The surface we care about on this rhodanese domain-containing protein from Spiroplasma is a patchwork of loops, short stretches of helix and strand, and the C-terminal tail. Hydrophobic side chains lie among asparagines and lysines, and a nanobody covers them with its three CDR loops.

Here is the target: MFLTAFQMKYQTKSVKKLPKIVNSNKWLIVDIRPKEEWTESHIINSISVPHHLFKLIYYKKIDKSKKILFVSSAGHSHLDLYKLLRKHNFKVYILNGGWKKIHQTANFDEFLTYNPID

And here is the starting nanobody: EVQLVESGGGLVQPGGSLRLSCAASGFTISKYPMSWVRQAPGKGLEWIGTIYPLGSIDYNPSLKSLVTISRDNSKNTLYLQMNSLRAEDTATYYCAAALGYIGLGDISEFVYWGQGTTVTVSS

Folding the sequences together gives this model.
Amino acid sequence: MFLTAFQMKYQTKSVKKLPKIVNSNKWLIVDIRPKEEWTESHIINSISVPHHLFKLIYYKKIDKSKKILFVSSAGHSHLDLYKLLRKHNFKVYILNGGWKKIHQTANFDEFLTYNPID
Amino acid sequence: EVQLVESGGGLVQPGGSLRLSCAASGFTISKYPMSWVRQAPGKGLEWIGTIYPLGSIDYNPSLKSLVTISRDNSKNTLYLQMNSLRAEDTATYYCAAALGYIGLGDISEFVYWGQGTTVTVSS
Repeated sequence: MFLTAFQMKYQTKSVKKLPKIVNSNKWLIVDIRPKEEWTESHIINSISVPHHLFKLIYYKKIDKSKKILFVSSAGHSHLDLYKLLRKHNFKVYILNGGWKKIHQTANFDEFLTYNPID
Repeated sequence: EVQLVESGGGLVQPGGSLRLSCAASGFTISKYPMSWVRQAPGKGLEWIGTIYPLGSIDYNPSLKSLVTISRDNSKNTLYLQMNSLRAEDTATYYCAAALGYIGLGDISEFVYWGQGTTVTVSS
């Protein structure tokens, strides 16, 4: 009983899957970090929908035609947004380890982009 | 410095065709959503379409039969092919870049804009 109440299974993807996800039209990468962090650098072709604004703006930014990959700073702590999207029948996944884990991956520059003003 | 420079505008007769170019410098266009937007005299901005890093293209449904967006990544250049032009296609045409996925063609997400090139469709 107690173990099953805490055993909540989230759909996750490892950083090793990013090259395939980035190169697929079937995925939308949704970065829930602060807008300023996304603007500095982010996964190529991701969209910024910051956590604090998410519930207000997501309906005009994303739709059910794509699988959603959430990117947070460290890969957890945004369970309410995961549950919100699951409640509305989105296919949603969490990037394991978040933004921080990407920088521990060899060749990470090939699937990142940044503000071109320097 | 980031720059987008459109060219290829001019006078064209109704029924004619025209290809616009947008030469980009200061960034690699294949890493960013690239868009065409137009503004007819006295009108607001109208989104034409967006090509994404993977090469997929979203078009404004009302213009889809009229236009084709393409790019040449080796020349860092975006193109707009327009066919069967009519007087109502007279406008200034802009290319624009976003930092990431723009969703439903939201023009407010475009951070870099070219100066525009003017297309006049007239007898």

Every structure and outcome we discuss is computed, and none is measured. Numbering runs sequentially along each chain, without an antibody scheme. Each design is made from, and compared with, the best so far, which we call the parent.

## Design 1: Y52G+S56D

We begin in CDR2, where Y52 grazes target N45 and S56 grazes target N25. Assessed with both edits, the binder is predicted to underperform the parent. No reliable pose emerges. Glycine may loosen the loop, or the added charge may be unwelcome.

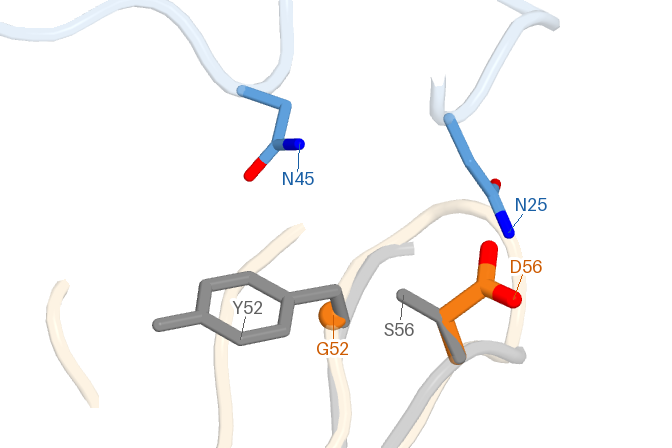
Y52G+S56D on the parent's pose near target N25 and N45, with old side chains gray, new ones orange and target residues blue. The close-ups each come from a single predicted structure, whose polar contacts are dashed; a bond that most other predictions lack is treated as absent in the text.

## Design 2: K31Y+P53H

K31 in CDR1 and P53 in CDR2 both rest against target I44, and the proline also meets target N45. Our model suggests that these edits hinder recognition. It cannot place the binder with confidence, perhaps because two aromatic rings crowd the same patch.

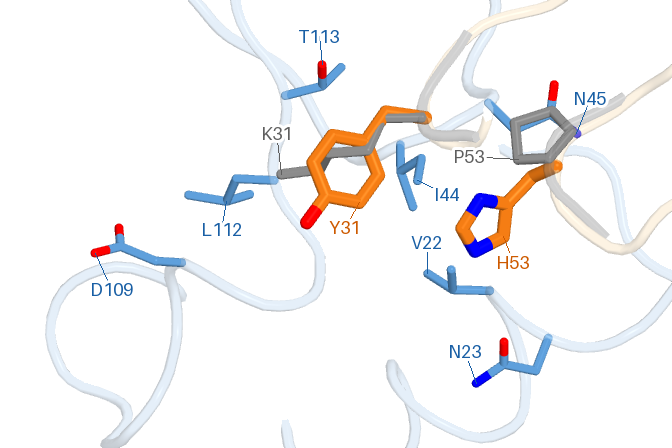
K31Y+P53H on the parent's pose, near target I44, N45 and T113.

## Design 3: L54T+G103L

L54 in CDR2 covers target V22, N23 and S24, while G103 in CDR3 hardly reaches target K61. Following these edits, the target is predicted to be bound better than by the parent, so we carry both forward.

T54 keeps only target N23, and L103 lies against target K61 and D63. Threonine may suit a fairly polar spot, and leucine can cover a lysine's hydrocarbon stem, but we cannot divide the credit.

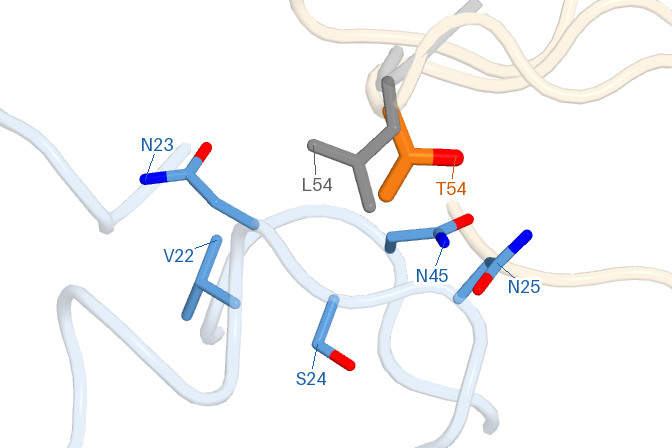
L54T beside target V22, N23 and S24.

## Design 4: F27L+P53L+Y101N

F27 in CDR1 touches target P116, and P53 sits on target I44 and N45. Y101 in CDR3 spans target L28, N45, I47 and K66, with a backbone-to-backbone hydrogen bond to target S46. For this variant, we'd expect binding far weaker than the parent's.

There is no dependable pose. Asparagine seems too small to replace such a well-connected ring, though either leucine could contribute.

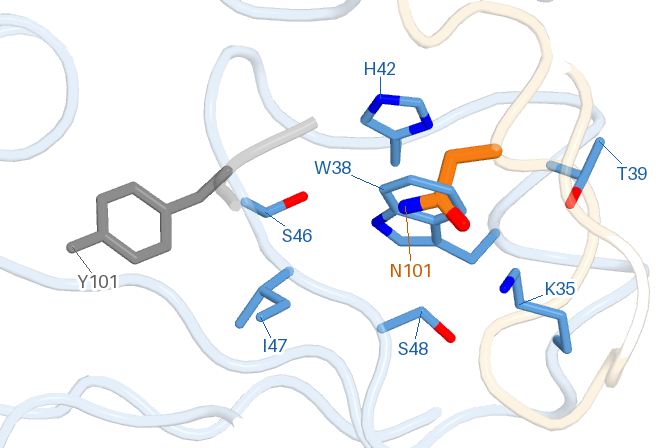
Y101N on the parent's pose, near target W38, S46 and I47.

## Design 5: T28P+Y32F+F110L

Y32 in CDR1 leans on target P116 and hydrogen-bonds to target T113 and the backbone of target Y114. T28 in CDR1 and F110 in CDR3 make no consistent contact. Assessed in the model, this binder outperforms the parent, and all three edits stay.

F32 keeps target P116 without the hydrogen bonds, while P28 and L110 still lack steady contacts. Binder K31 now touches target T113 and hydrogen-bonds to the backbone of target D109 and L112. CDR1 may have settled more favorably, though no single edit can claim that.

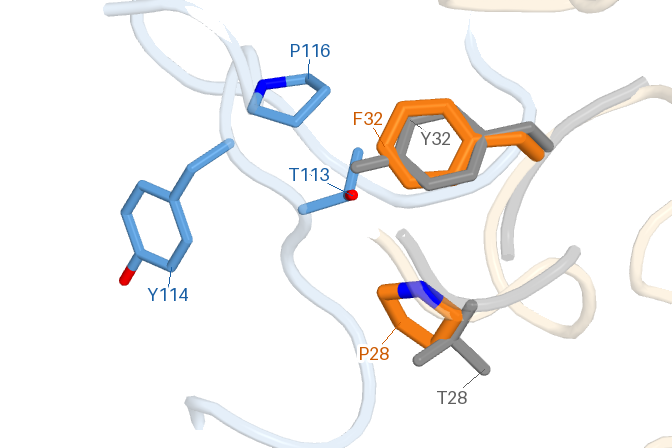
T28P+Y32F with target T113, Y114 and P116.

## Design 6: G100T+E109W

In CDR3, G100 skims target W38, H42 and S46, and E109 forms a salt bridge with target K61. Our model suggests that this pair greatly hinders recognition. It finds no convincing pose. Tryptophan cannot keep the charge pair, and threonine may not fit where glycine does.

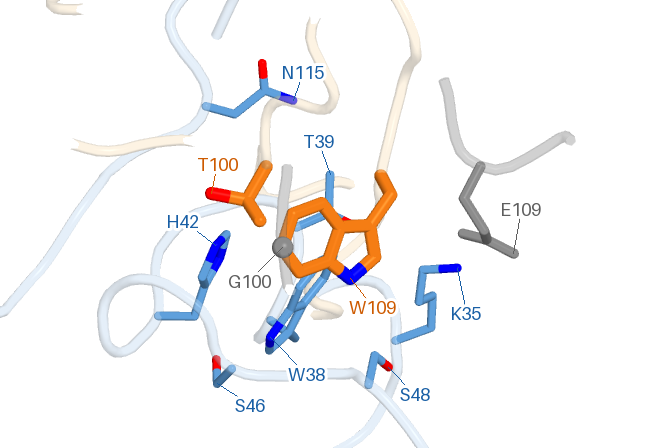
G100T+E109W on the parent's pose, near target W38, H42 and S46.

## Design 7: K31D

Binder K31 lies across target I44 and T113 and bonds to the backbone of target D109 and L112. Following K31D, the target is predicted to be bound far worse than by the parent.

The pose is uncertain, but chemistry offers a likely reason. Lysine has the reach to donate hydrogen bonds to backbone carbonyls, whereas aspartate is short and presents them with a negative charge.

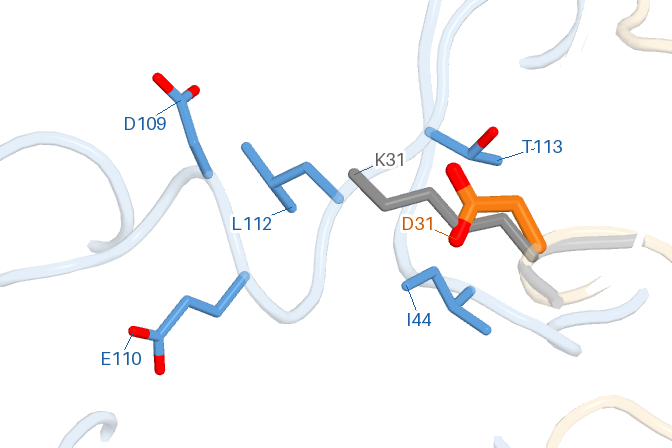
K31D on the parent's pose, near target I44, D109, L112 and T113.

## Design 8: L99M

L99 in CDR3 nestles against target W38 and N115, and its backbone hydrogen-bonds to target H42. For L99M, we'd expect weaker binding than the parent's.

Methionine keeps all of this and adds packing against target H42, so the contacts don't explain the loss. Its more flexible chain may cost more to hold still.

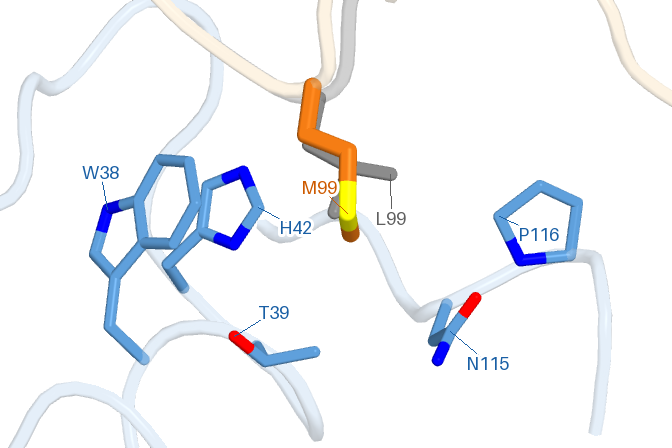
L99M among target W38, H42 and N115.

## Design 9: L99F

Now the same leucine, beside target W38 and N115, becomes phenylalanine. On assessment, the binder is predicted to fall far short of the parent. No trustworthy pose results. The ring is plausibly too broad, suggesting that shape matters here as well as hydrophobicity.

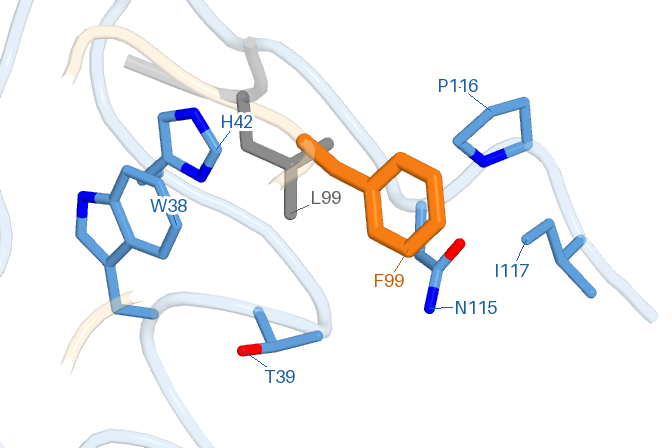
L99F with target W38, H42 and N115.

## Design 10: G100H

Next door, binder G100 makes only glancing contact with target W38, H42 and S46. Our model suggests that histidine here severely hinders recognition. The binder's placement is unresolved. There may be no room for a side chain, or the loop may need glycine's backbone freedom; either would also fit design 6.

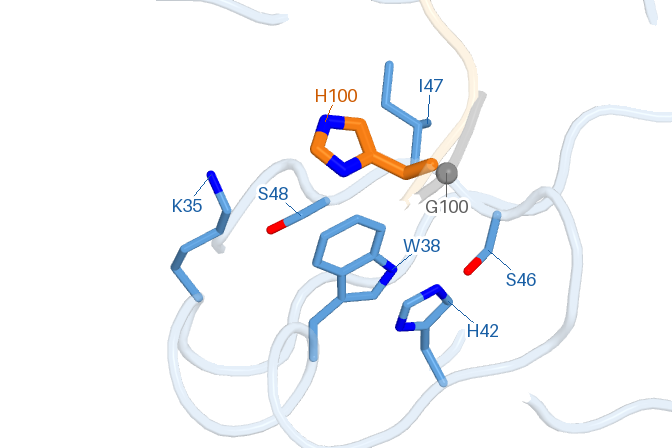
G100H on the parent's pose, near target W38, H42 and S46.

## Design 11: Y52F+L99I+Y112L

Binder Y52 rests on target N45, and L99 on target W38 and N115. Y112 in CDR3 hydrogen-bonds to target N115 and covers target P116 and I117. Following these edits, we predict the target is bound far worse than by the parent.

We have no reliable pose. Isoleucine branches closer to the backbone and might fit poorly at 99, but three simultaneous edits leave the cause open.

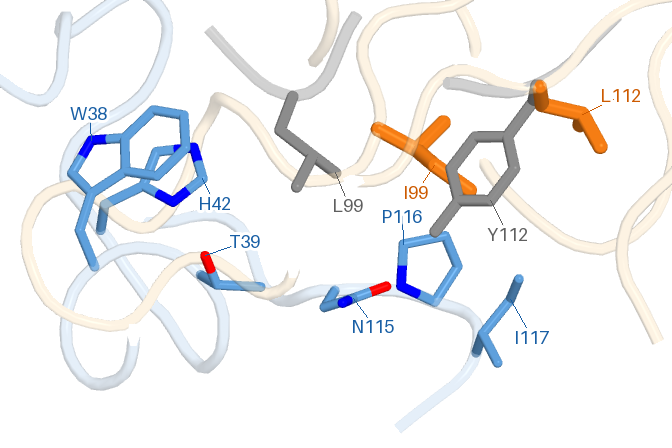
L99I+Y112L on the parent's pose, near target W38, N115 and I117.

## Design 12: P53Y+Y112R

Here we replace the proline on target I44 and N45, and the tyrosine along target N115, P116 and I117. For this variant, we'd expect binding much weaker than the parent's.

Y53 meets target V22 and I44, and R112 keeps only target I117. Binder F32 gains target T113 and binder V111 gains target I117, but neither Y53 nor Y101 holds target N45. Disturbed packing around that asparagine may outweigh the gains, though arginine could also be responsible.

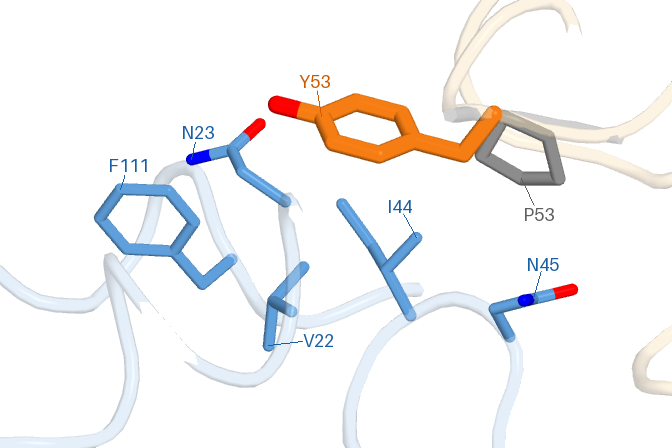
P53Y near target V22, I44 and N45.

## Design 13: Y52R+Y112L

Two binder tyrosines change: Y52, against target N45, and Y112, on the target's tail. Assessed together, the edits give a binder predicted to underperform the parent by a wide margin. Without a settled pose, we have no contacts to say which replacement matters.

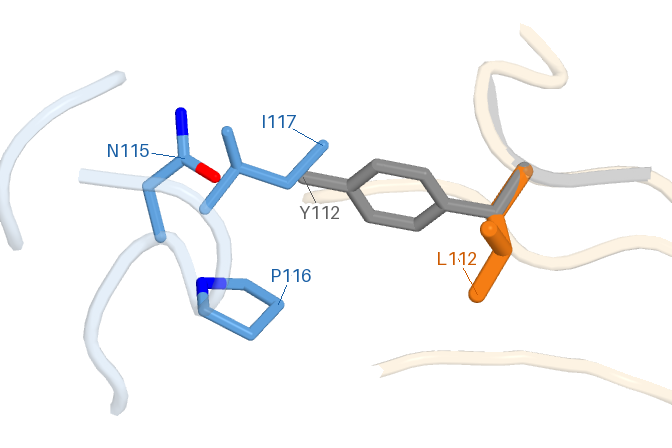
Y112L on the parent's pose, near target N115, P116 and I117.

## Design 14: Y112L

Now take Y112L alone, replacing the ring that bonds to target N115 and covers target P116 and I117. Our model suggests that it enhances recognition, and this design becomes the parent.

Binder L112 touches only target I117, while F32 gains target T113 and V111 gains target I117. A smaller hydrophobic residue may let the tail settle closer, although design 12 shows that those gains alone are not enough. The comparison also points to Y52R as the liability in design 13.

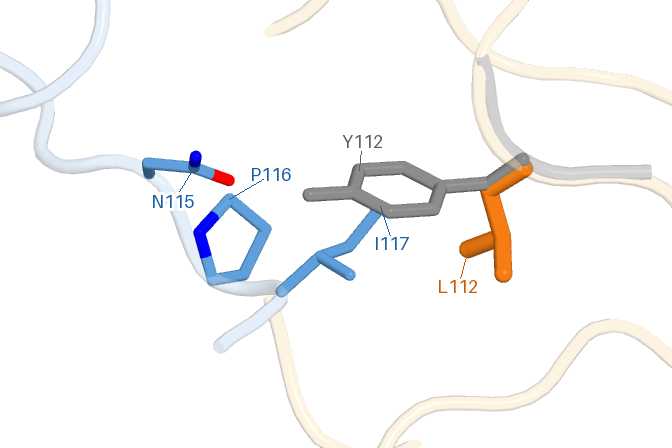
Y112L beside target N115, P116 and I117.

## Design 15: G26N+S56V+V111A

G26 in CDR1 brushes target P116, S56 in CDR2 brushes target N25, and V111 in CDR3 sits against target I117. Following these edits, the target is expected to be bound far worse than by the parent.

No clear pose emerges. Alanine may fall short of the isoleucine, or losing glycine may strain CDR1; we can't exclude S56V either.

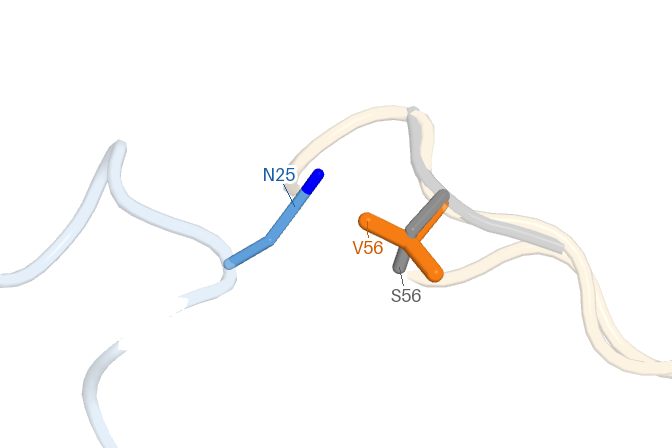
S56V on the parent's pose, near target N25.

## Design 16: V111I

This edit adds one carbon to the valine against target I117. For V111I, we'd expect binding on par with the parent's, so valine stays. I111 keeps that contact, and binder L99 picks up target T39. Either branched side chain apparently serves.

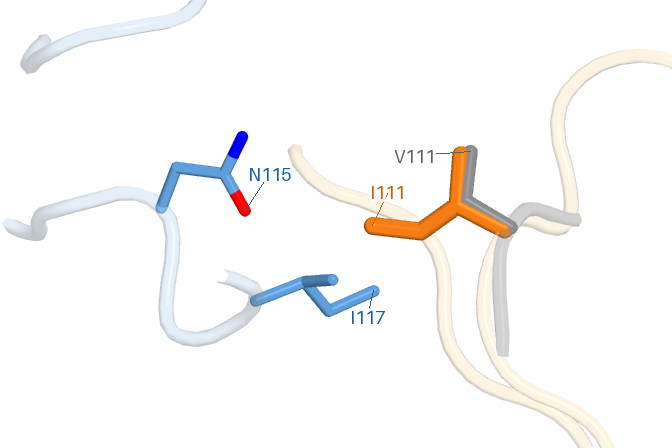
V111I beside target N115 and I117.

## Design 17: G26Y

We return to binder G26, just within reach of target P116. Assessed with tyrosine there, the binder is predicted to perform far below the parent.

Y26 finds no stable partner, binder Y52 loses target N45, and binder L103 loses a contact with target I62. Losses in the other two loops suggest that the whole binder shifts, perhaps because CDR1 depends on glycine for its shape.

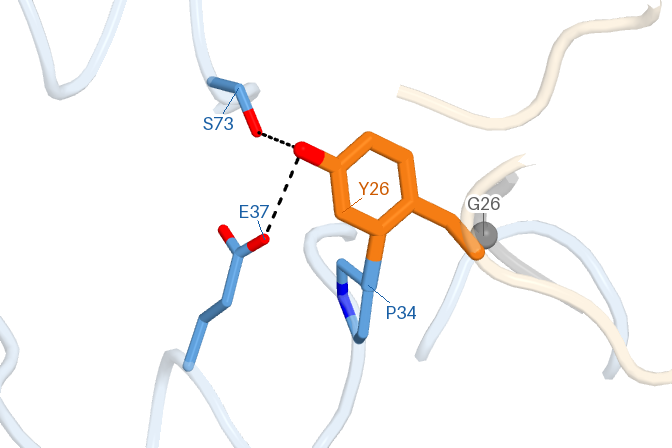
G26Y with the parent laid onto the new pose, near target P34, E37 and S73.

## What this target wants

The best of the series is design 14, which carries T28P+Y32F+L54T+G103L+F110L+Y112L. It ranks far above the start, and its interface is predicted with confidence.

Its sequence is: EVQLVESGGGLVQPGGSLRLSCAASGFPISKFPMSWVRQAPGKGLEWIGTIYPTGSIDYNPSLKSLVTISRDNSKNTLYLQMNSLRAEDTATYYCAAALGYILLGDISELVLWGQGTTVTVSS

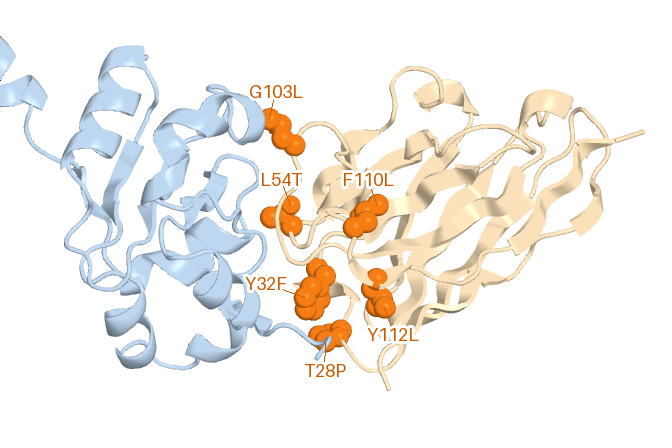
The final complex, with the target pale blue, the binder pale orange and side chains that differ from the start as orange spheres.

The predictions favor a closely fitting CDR3: leucine at 99 against target W38 and N115, glycine at 100, and tyrosine at 101 across target L28, N45, I47 and K66, with backbone hydrogen bonds to target H42 and S46. Binder L103 adds packing against target K61 and I62, while binder E109 pairs with that lysine's charge. Our evidence at 101, 103 and 109 comes only from combined edits.

Toward the target's C-terminus, they favor a long, positive hydrogen-bond donor at binder position 31 and branched hydrophobic residues at 111 and 112 against target I117. The best design also sets V2, F27 and F32 around target P116, Y52 and P53 on target N45, and a small polar T54 on target N23.

The predictions argue against aspartate at binder position 31, arginine at 52, methionine or phenylalanine at 99, and bulk in place of the glycines at 26 and 100. Those glycines scarcely touch the target, yet in the models, replacing either with a ring is very costly.